Biochemist: The target is a siderophore-interacting protein C-terminal domain-containing protein from Actinomycetes: MGSKFRLPDPLPSEFIIFGDTASLSAINSLLDAIGDTPARVWLEWQRESDRDIPVHVSDTVTVTWLERINDGQLLREIAEQITCPPGAFAWVGCDGLTTRSIMQTIRGRHALPKTSIKAQAYWK

The starting antibody Fv is: VH: EVQLVESGGGLVQPGGSLRLSCAASGFPILVSVITWVRQAPGKGLEWIGYIRGYNSDTYYASWAKSRSTISRDTSKNTVYLQMGSLRAEDMAVYYCARQPGDGSPGMDAWGQGTTVTVSS VL: AIRMTQSPSSFSASTGDRVTITCQASESIIRRVSWYQQKPGKAPKLLIYYASYLESGVPSRFSGSGSGTDFTLTISSLQPEDFATYYCAQISGKYNYRIVFGGGTKVEIK

Predicted complex (target, then binder):
């Protein structure tokens, strides 16, 4: 569906992005729109060929492809372990359970306010 | 609570080899990039290479590529550096460090280092 | 291959001084620079990442700036615990990136 997501204004210090192949086209649109704002992107793959899908990276964007294991265990563990700098914005577009779990971790463990989080399930 | 502890340093002979361990606690290496850096006495920091915990891909500095192997054991949450054909210039403190995201410009956790001495 | 030229290699300063350290990359590397502090016998400690973002727990007297090829670490008012050696580092490349350290700057007490 069409997204109502609008870029934060002012832009955040960094985007922290979790997704998979279902959300990748939305992620690429976001990456195209953020200019040179830093972003760290984690993407789940289920087939090795998924990693061949282009990601619209710039010099300030890093992308990590991860195998989907145990219904998103790796992505959830990354969300717990990452550093969230002040003023970061989190964008989460995964399956329903993974999206919910990452959102809860970002709000709780990393204390990011709801206004700095966009979380939307892309599949079940 | 994030910690990295290097071990396996000591005295080696020229032409010998080293095998260092980097034991991680407080985070899983499976979702991390672990980097080896060394520092010779009185000198600066020198990157050796790194390993991606999630797929074991490695990448090395050009000078290290032919004689270094970085590996991991996720069940022990440990990364290893093996380097052969040691020379006097390999005498250094060897550090491991964590990158909190692949390609992130910052190593936010470092071990205390392990010292390798190469006898003359 | 990208080289990082760090200057000065050393200098003396007094508590309270404003200190500026520079790193110059041989190619443009837009904000993929970090800064580290190292005290004798200790591991390096991250201060600044992405050229200008302060690592958690680092005092606000530290700041970083720059883009392209020229990067600066500034200590606005030097404290006794800031006498140390400082290193810049940068990441260049995509999947198979390299990490390159500057030569270091030793800040000594005057």
């Amino acid at each position: 569906m069409g997204s109502k997501f609008r870029l934060p204004d002012p832009l955040p210090s960094e985007f922290i992005i979790f997704g998979d192949t279902a959300s990748l086209s939305a992620i690429n649109s976001l990456l195209d729109a953020i200019g040179d704002t830093p972003a760290r992107v984690w993407l789940e793959w289920q087939r090795e060929s998924d990693r061949d899908i282009p990601v619209h990276v710039s010099d300030t964007v890093t992308v990590t492809w991860l195998e989907r294991i145990n219904d998103g265990q790796l992505l959830r563990e990354i969300a717990e372990q990452i550093t969230c700098p002040p003023g970061a914005f989190a964008w989460v577009g995964c399956d329903g359970l993974t999206t919910r779990s990452i959102m809860q971790t970002i709000r709780g463990r990393h204390a990011l306010p709801k206004t700095s989080i966009k979380a939307q399930a892309y599949w079940k | 609570e994030v910690q990295l502890v290097e071990s396996g340093g000591g005295l080696v002979q020229p032409g010998g080899s080293l095998r260092l361990s980097c034991a991680a606690s407080g985070f899983p290496i499976l979702v991390s990039v672990i980097t080896w850096v060394r520092q010779a006495p009185g000198k600066g920091l020198e990157w050796i290479g790194y390993i991606r915990g999630y797929n074991s891909d490695t990448y090395y500095a050009s000078w290290a590529k032919s004689r270094s192997t970085i590996s991991r054991d996720t069940s022990k949450n440990t990364v290893y550096l093996q380097m052969g054909s040691l020379r006097a210039e390999d005498m250094a403190v060897y550090y491991c460090a964590r990158q909190p995201g692949d390609g992130s410009p910052g190593m936010d956790a470092w071990g205390q280092g392990t010292t390798v001495t190469v006898s003359s | 291959a990208i080289r990082m030229t760090q200057s000065p290699s050393s200098f003396s300063a007094s508590t309270g001084d404003r200190v500026t350290i520079t790193c110059q990359a041989s190619e443009s590397i837009i904000r993929r620079v970090s800064w580290y502090q190292q005290k004798p016998g200790k591991a390096p400690k991250l201060l600044i990442y992405y050229a200008s973002y302060l690592e958690s727990g680092v005092p606000s007297r530290f700041s970083g700036s720059g883009s392209g090829t020229d990067f600066t670490l500034t200590i606005s008012s030097l404290q006794p615990e800031d006498f140390a050696t400082y290193y810049c580092a940068q990441i260049s490349g995509k999947y198979n990136y390299r990490i390159v350290f500057g030569g270091g700057t030793k800040v000594e007490i005057k």

Structural biologist: Every structure and outcome here is a model's prediction, untested by experiment.

Biochemist: I number each chain sequentially and leave target residues without an H: or L: prefix. The first trial is H:D102H + L:R32Y. H:D102, in CDR-H3, hydrogen-bonds to T62 through backbone and rests on T64, while L:R32, in CDR-L1, grazes D59. Is the pair predicted to hurt or help binding?

Structural biologist: It hurts, in the prediction. No reliable placement emerges, so the new contacts are unknown. Histidine may sit poorly against the target's strands, but either mutation could be responsible.

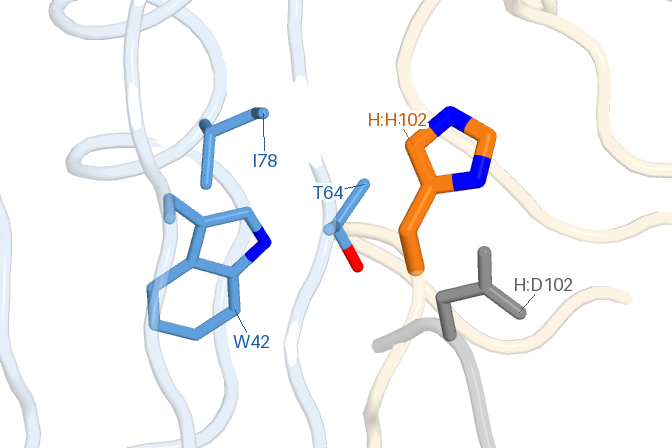
H:D102H near target W42, T64 and I78, with the old side chain gray, the new one orange and target residues blue. Here and below, any dashes link polar atoms that lie close in one sampled model; a bond that most other predictions lack is treated as absent in the text.

Biochemist: H:Y54 in CDR-H2 lies against T64 and L66, and H:G101 just reaches W42. What affinity change is expected for H:Y54I + H:G101L + L:R32I?

Structural biologist: A large predicted decrease, with no dependable pose. Isoleucine may be a poor substitute for tyrosine's flat ring, and leucine could crowd a loop where glycine takes little room.

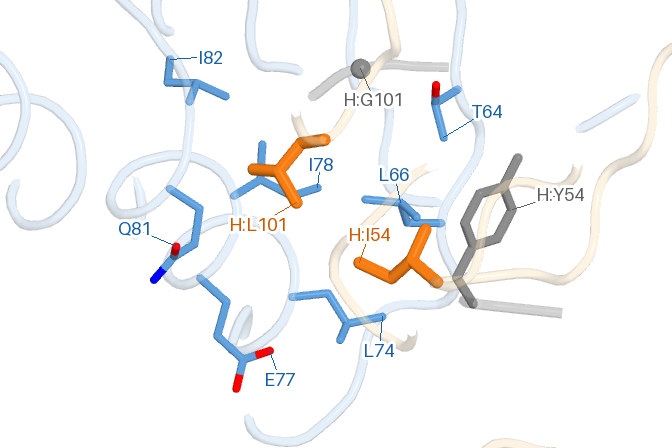
H:Y54I and H:G101L with target T64, L66, L74, I78 and Q81.

Biochemist: H:P28 in CDR-H1 touches Q81, H:R52 has no lasting contact, and L:K94 forms a salt bridge with D59. True or false: H:P28T + H:R52S + L:K94R would boost predicted affinity.

Structural biologist: False; computed affinity drops sharply and the binding mode is uncertain. Arginine keeps lysine's charge, so the salt bridge offers no obvious explanation.

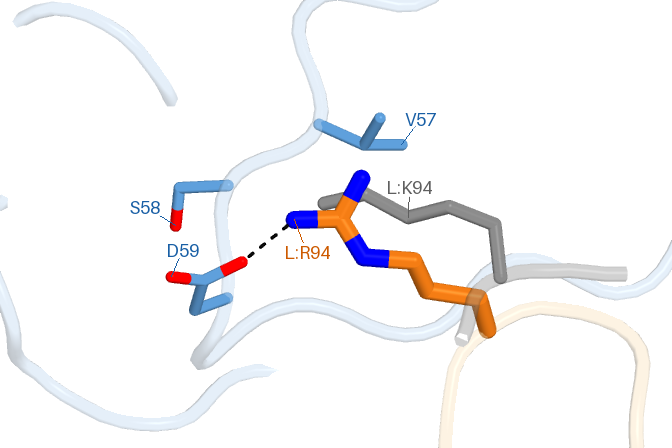
L:K94R beside target V57, S58 and D59.

Biochemist: Framework residue L:Y49 rests on P85, and its CDR-L2 neighbor L:Y50 on E14 and P38. Would the modelled antibody bind better or worse after H:G101R + L:Y49H + L:Y50W?

Structural biologist: Much worse, apparently, and the model cannot place it convincingly. Tyrosine rings stack well on prolines, and resizing both may spoil that fit. This also puts a large side chain at H:101 again.

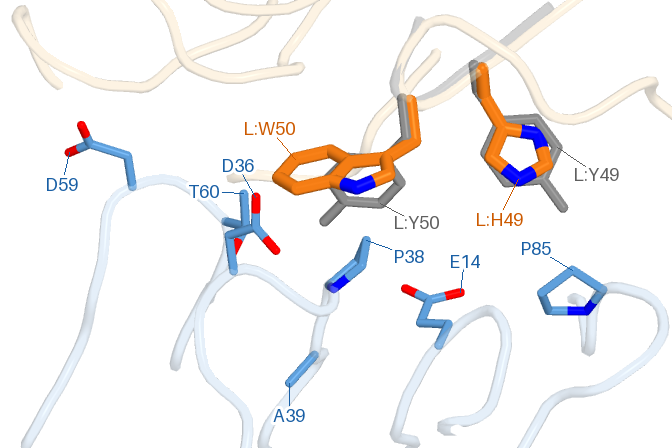
L:Y50W and L:Y49H laid onto the parent's pose, with target E14, P38 and P85.

Biochemist: Take H:P28T + L:G93A, changing the proline against Q81 and a CDR-L3 glycine with no stable contact. Statement: this would impair predicted recognition. True?

Structural biologist: Not true; predicted recognition improves, and this becomes the parent. H:T28 lies against E77 on the target's helix. L:A93 makes no steady contact, but L:I30 gains one with D59. Threonine may suit the helix's polar edge, or alanine may steady its loop. H:P28T also appeared in a losing trial, so its partners evidently matter.

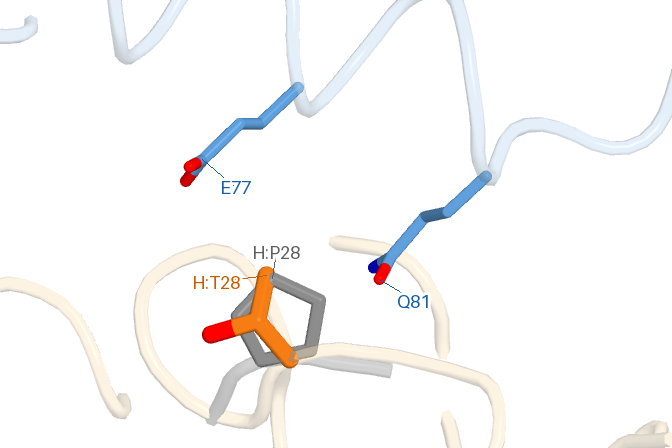
H:P28T with target E77 and Q81.

Biochemist: In this parent, L:R32 hydrogen-bonds to the D59 backbone, L:Y49 still covers P85, and H:R98 skims Q81. Can H:R98S + L:R32Y + L:Y49M out-bind the parent in the model?

Structural biologist: No, it is predicted to fall far short, without a trustworthy pose. Flexible methionine may cover proline less well than a ring does, and H:R98 may support the base of CDR-H3.

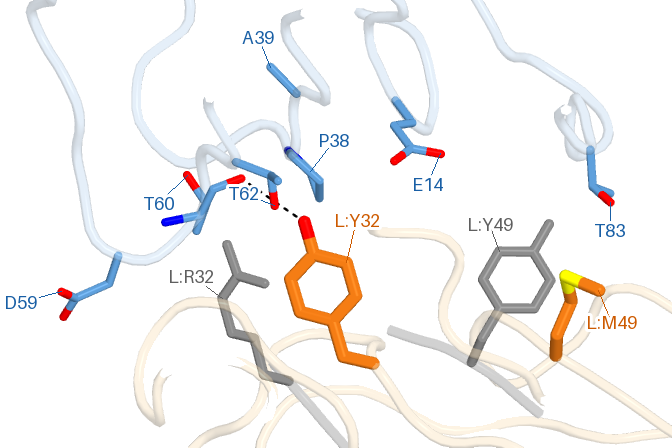
L:R32Y and L:Y49M with target P38, D59, T60 and T83.

Biochemist: H:V31 nestles among L74, E77, I78 and Q81, and L:R32 has its bond to D59. Does the prediction say H:V31I + L:R32F hurts or helps?

Structural biologist: It hurts predicted binding badly, leaving the contacts unresolved. Valine may already fill its space on the helix, and phenylalanine's side chain cannot hydrogen-bond to the target's backbone.

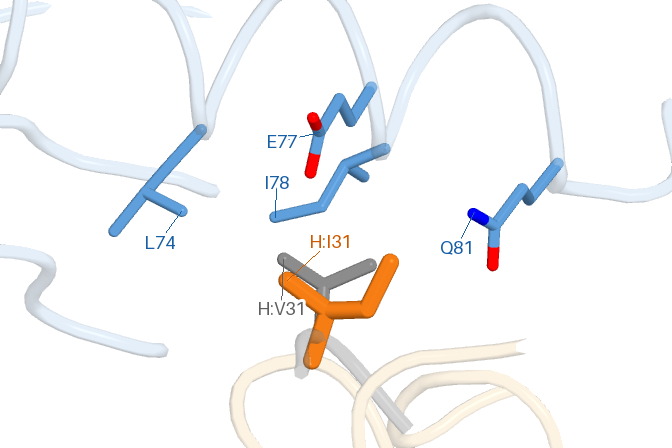
H:V31I among target L74, E77, I78 and Q81.

Biochemist: What is the expected affinity change for H:Y54W + L:R32L, replacing the ring on T64 and L66 and that same arginine?

Structural biologist: A steep predicted decrease, with no secure docking. Tryptophan is aromatic but may be too broad for this strand surface. Leucine again leaves L:32 without a polar group.

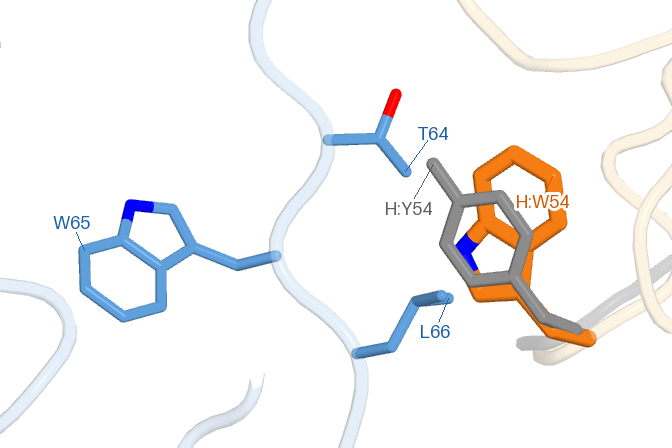
H:Y54W laid onto the parent's pose, with target T64, W65 and L66.

Biochemist: H:L30 touches L74, next to H:V31 on the helix. L:Y50 now hydrogen-bonds to E14 and leans on P38. True or false: H:L30T + H:V31A + L:Y50H would raise computed affinity.

Structural biologist: False; computed affinity falls a long way, and no clear pose survives. Shrinking both heavy-chain residues probably uncovers the hydrophobic patch at L74 and I78, while histidine may not reach E14.

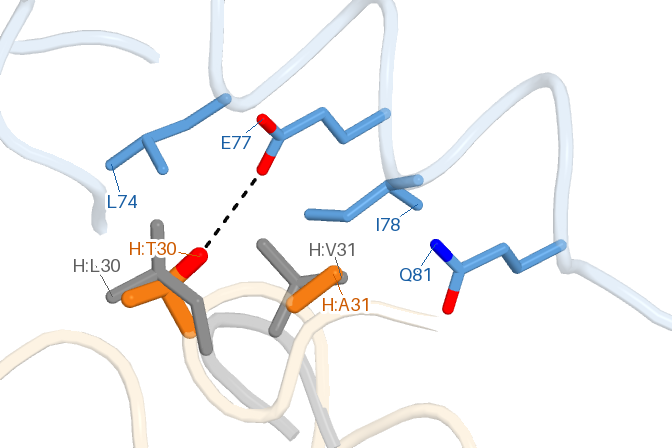
H:V31A and H:L30T facing target L74, E77, I78 and Q81.

Biochemist: H:G103 brushes R40 and T62, while H:D57 and L:I91 have no persistent target contact. Is binding predicted to be better or worse after H:D57Y + H:G103D + L:I91S?

Structural biologist: Far worse, by prediction, with the placement in doubt. The contacts explain little. Aspartate near R40 sounds attractive, but CDR-H3 may need glycine's flexibility there.

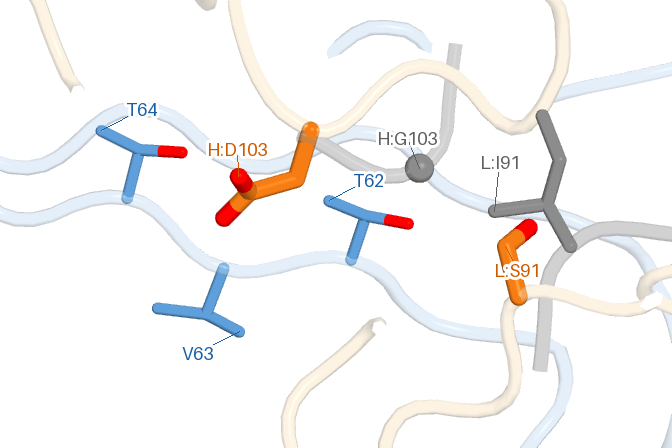
H:G103D and L:I91S with target T62, V63 and T64.

Biochemist: H:F27 lightly meets Q81, H:Y54 covers T64 and L66, and L:Y50 bonds to E14. Statement: H:F27L + H:Y54N + L:Y50F would impair modelled recognition. True?

Structural biologist: True, modelled recognition is severely impaired, and the pose is unreliable. Asparagine offers L66 little hydrophobic surface, and phenylalanine lacks the hydroxyl that can bond to E14. Either loss might contribute.

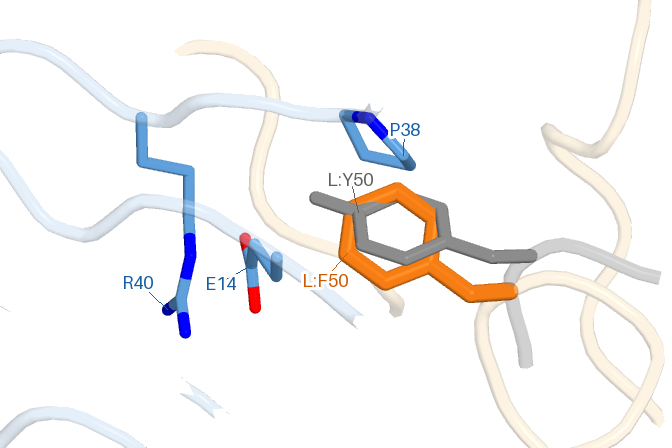
L:Y50F with target E14, P38 and R40.

Biochemist: H:D102 only grazes T62 and T64 in this parent, L:R32 holds the D59 backbone, and L:Y95 has no regular contact. Is H:D102P + L:R32Y + L:Y95P predicted to out-bind the parent?

Structural biologist: Yes, it is, and it becomes the new parent. H:P102 sits against W42, T64 and I78, with a backbone hydrogen bond to W42, and H:P100 gains a backbone bond to Q81. L:Y32 hydrogen-bonds to the T60 backbone, while L:P95 has no steady contact. Compact, nonpolar proline plausibly suits this largely hydrophobic spot and stiffens CDR-H3. No mutation is isolated, though, and L:R32Y has lost twice in other company.

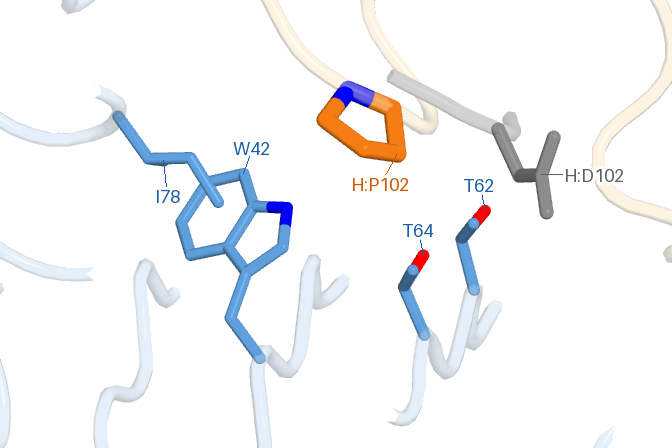
H:D102P with target W42, T62, T64 and I78.

Biochemist: H:R98 has only a glancing contact with Q81, as H:P105 does with R40. Should H:R98Y + H:P105M hurt or help in the model?

Structural biologist: It greatly hurts predicted binding, and no credible complex emerges. Such faint contacts hardly account for that, so I suspect these residues shape CDR-H3.

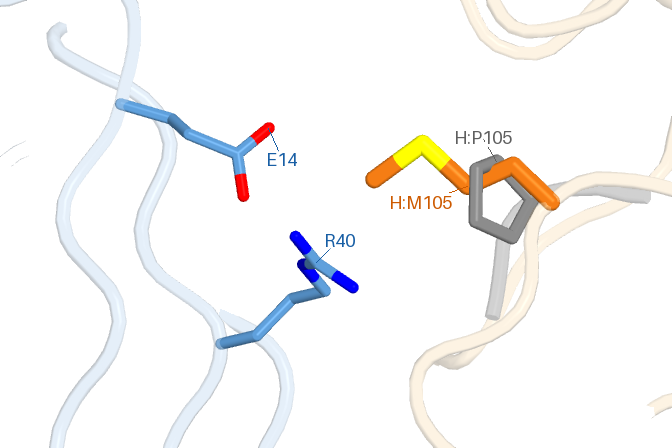
H:P105M near target E14 and R40.

Biochemist: H:V31 contacts L74, E77 and I78, H:S32 hydrogen-bonds to Q81, and L:R98 has no consistent contact. What affinity change is expected from H:V31I + H:S32F + L:R98P?

Structural biologist: A large computed decrease, with no settled pose. Phenylalanine gives up serine's hydroxyl and, together with isoleucine, probably crowds the helix.

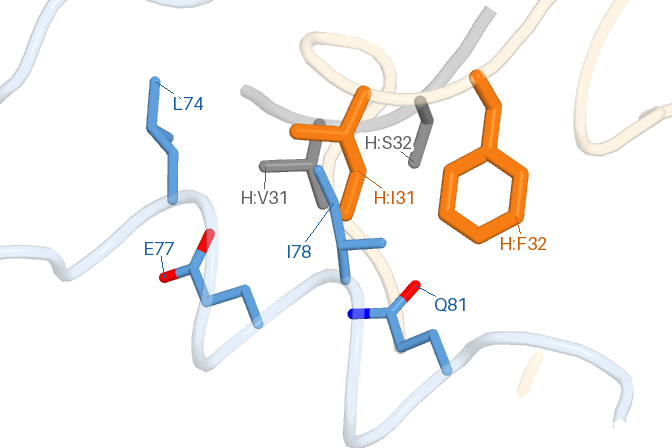
H:V31I and H:S32F against target L74, E77, I78 and Q81.

Biochemist: Which design comes out best overall?

Structural biologist: The one carrying H:P28T + H:D102P + L:R32Y + L:G93A + L:Y95P. It is predicted to bind far better than the start, with moderate confidence in its interface: VH: EVQLVESGGGLVQPGGSLRLSCAASGFTILVSVITWVRQAPGKGLEWIGYIRGYNSDTYYASWAKSRSTISRDTSKNTVYLQMGSLRAEDMAVYYCARQPGPGSPGMDAWGQGTTVTVSS VL: AIRMTQSPSSFSASTGDRVTITCQASESIIRYVSWYQQKPGKAPKLLIYYASYLESGVPSRFSGSGSGTDFTLTISSLQPEDFATYYCAQISAKPNYRIVFGGGTKVEIK

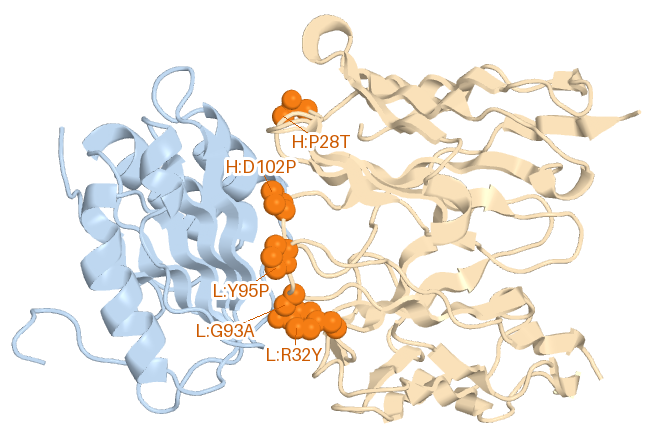
The whole final complex, with the target pale blue, the binder pale orange and side chains that differ from the start as orange spheres.

Biochemist: So what does this target want from a binder?

Structural biologist: On the helix, the predictions favor medium-sized hydrophobic residues, H:L30 and H:V31, over L74 and I78, flanked by small polar H:T28 and H:S32 at E77 and Q81. On the strands, they favor compact H:P102 against W42 and T64, and the H:Y54 ring over T64 and L66. H:P100 adds a backbone bond to Q81.

In the light chain, they favor L:I30 against D59 and T60, and a side chain at L:32 able to hydrogen-bond to that loop's backbone. Tyrosines cover the other loops, with L:Y49 ending up on T83, L:Y50 on P38, and L:Y53 on P85 and bonded to S13.

The predictions argue against resizing H:V31, adding bulk at H:S32, putting purely nonpolar residues at L:32, or replacing H:Y54, L:Y49 or L:Y50. They also discourage disturbing H:R98, H:G101, H:G103 and H:P105, which may shape CDR-H3. Every trial combines mutations, so each of these preferences remains an inference.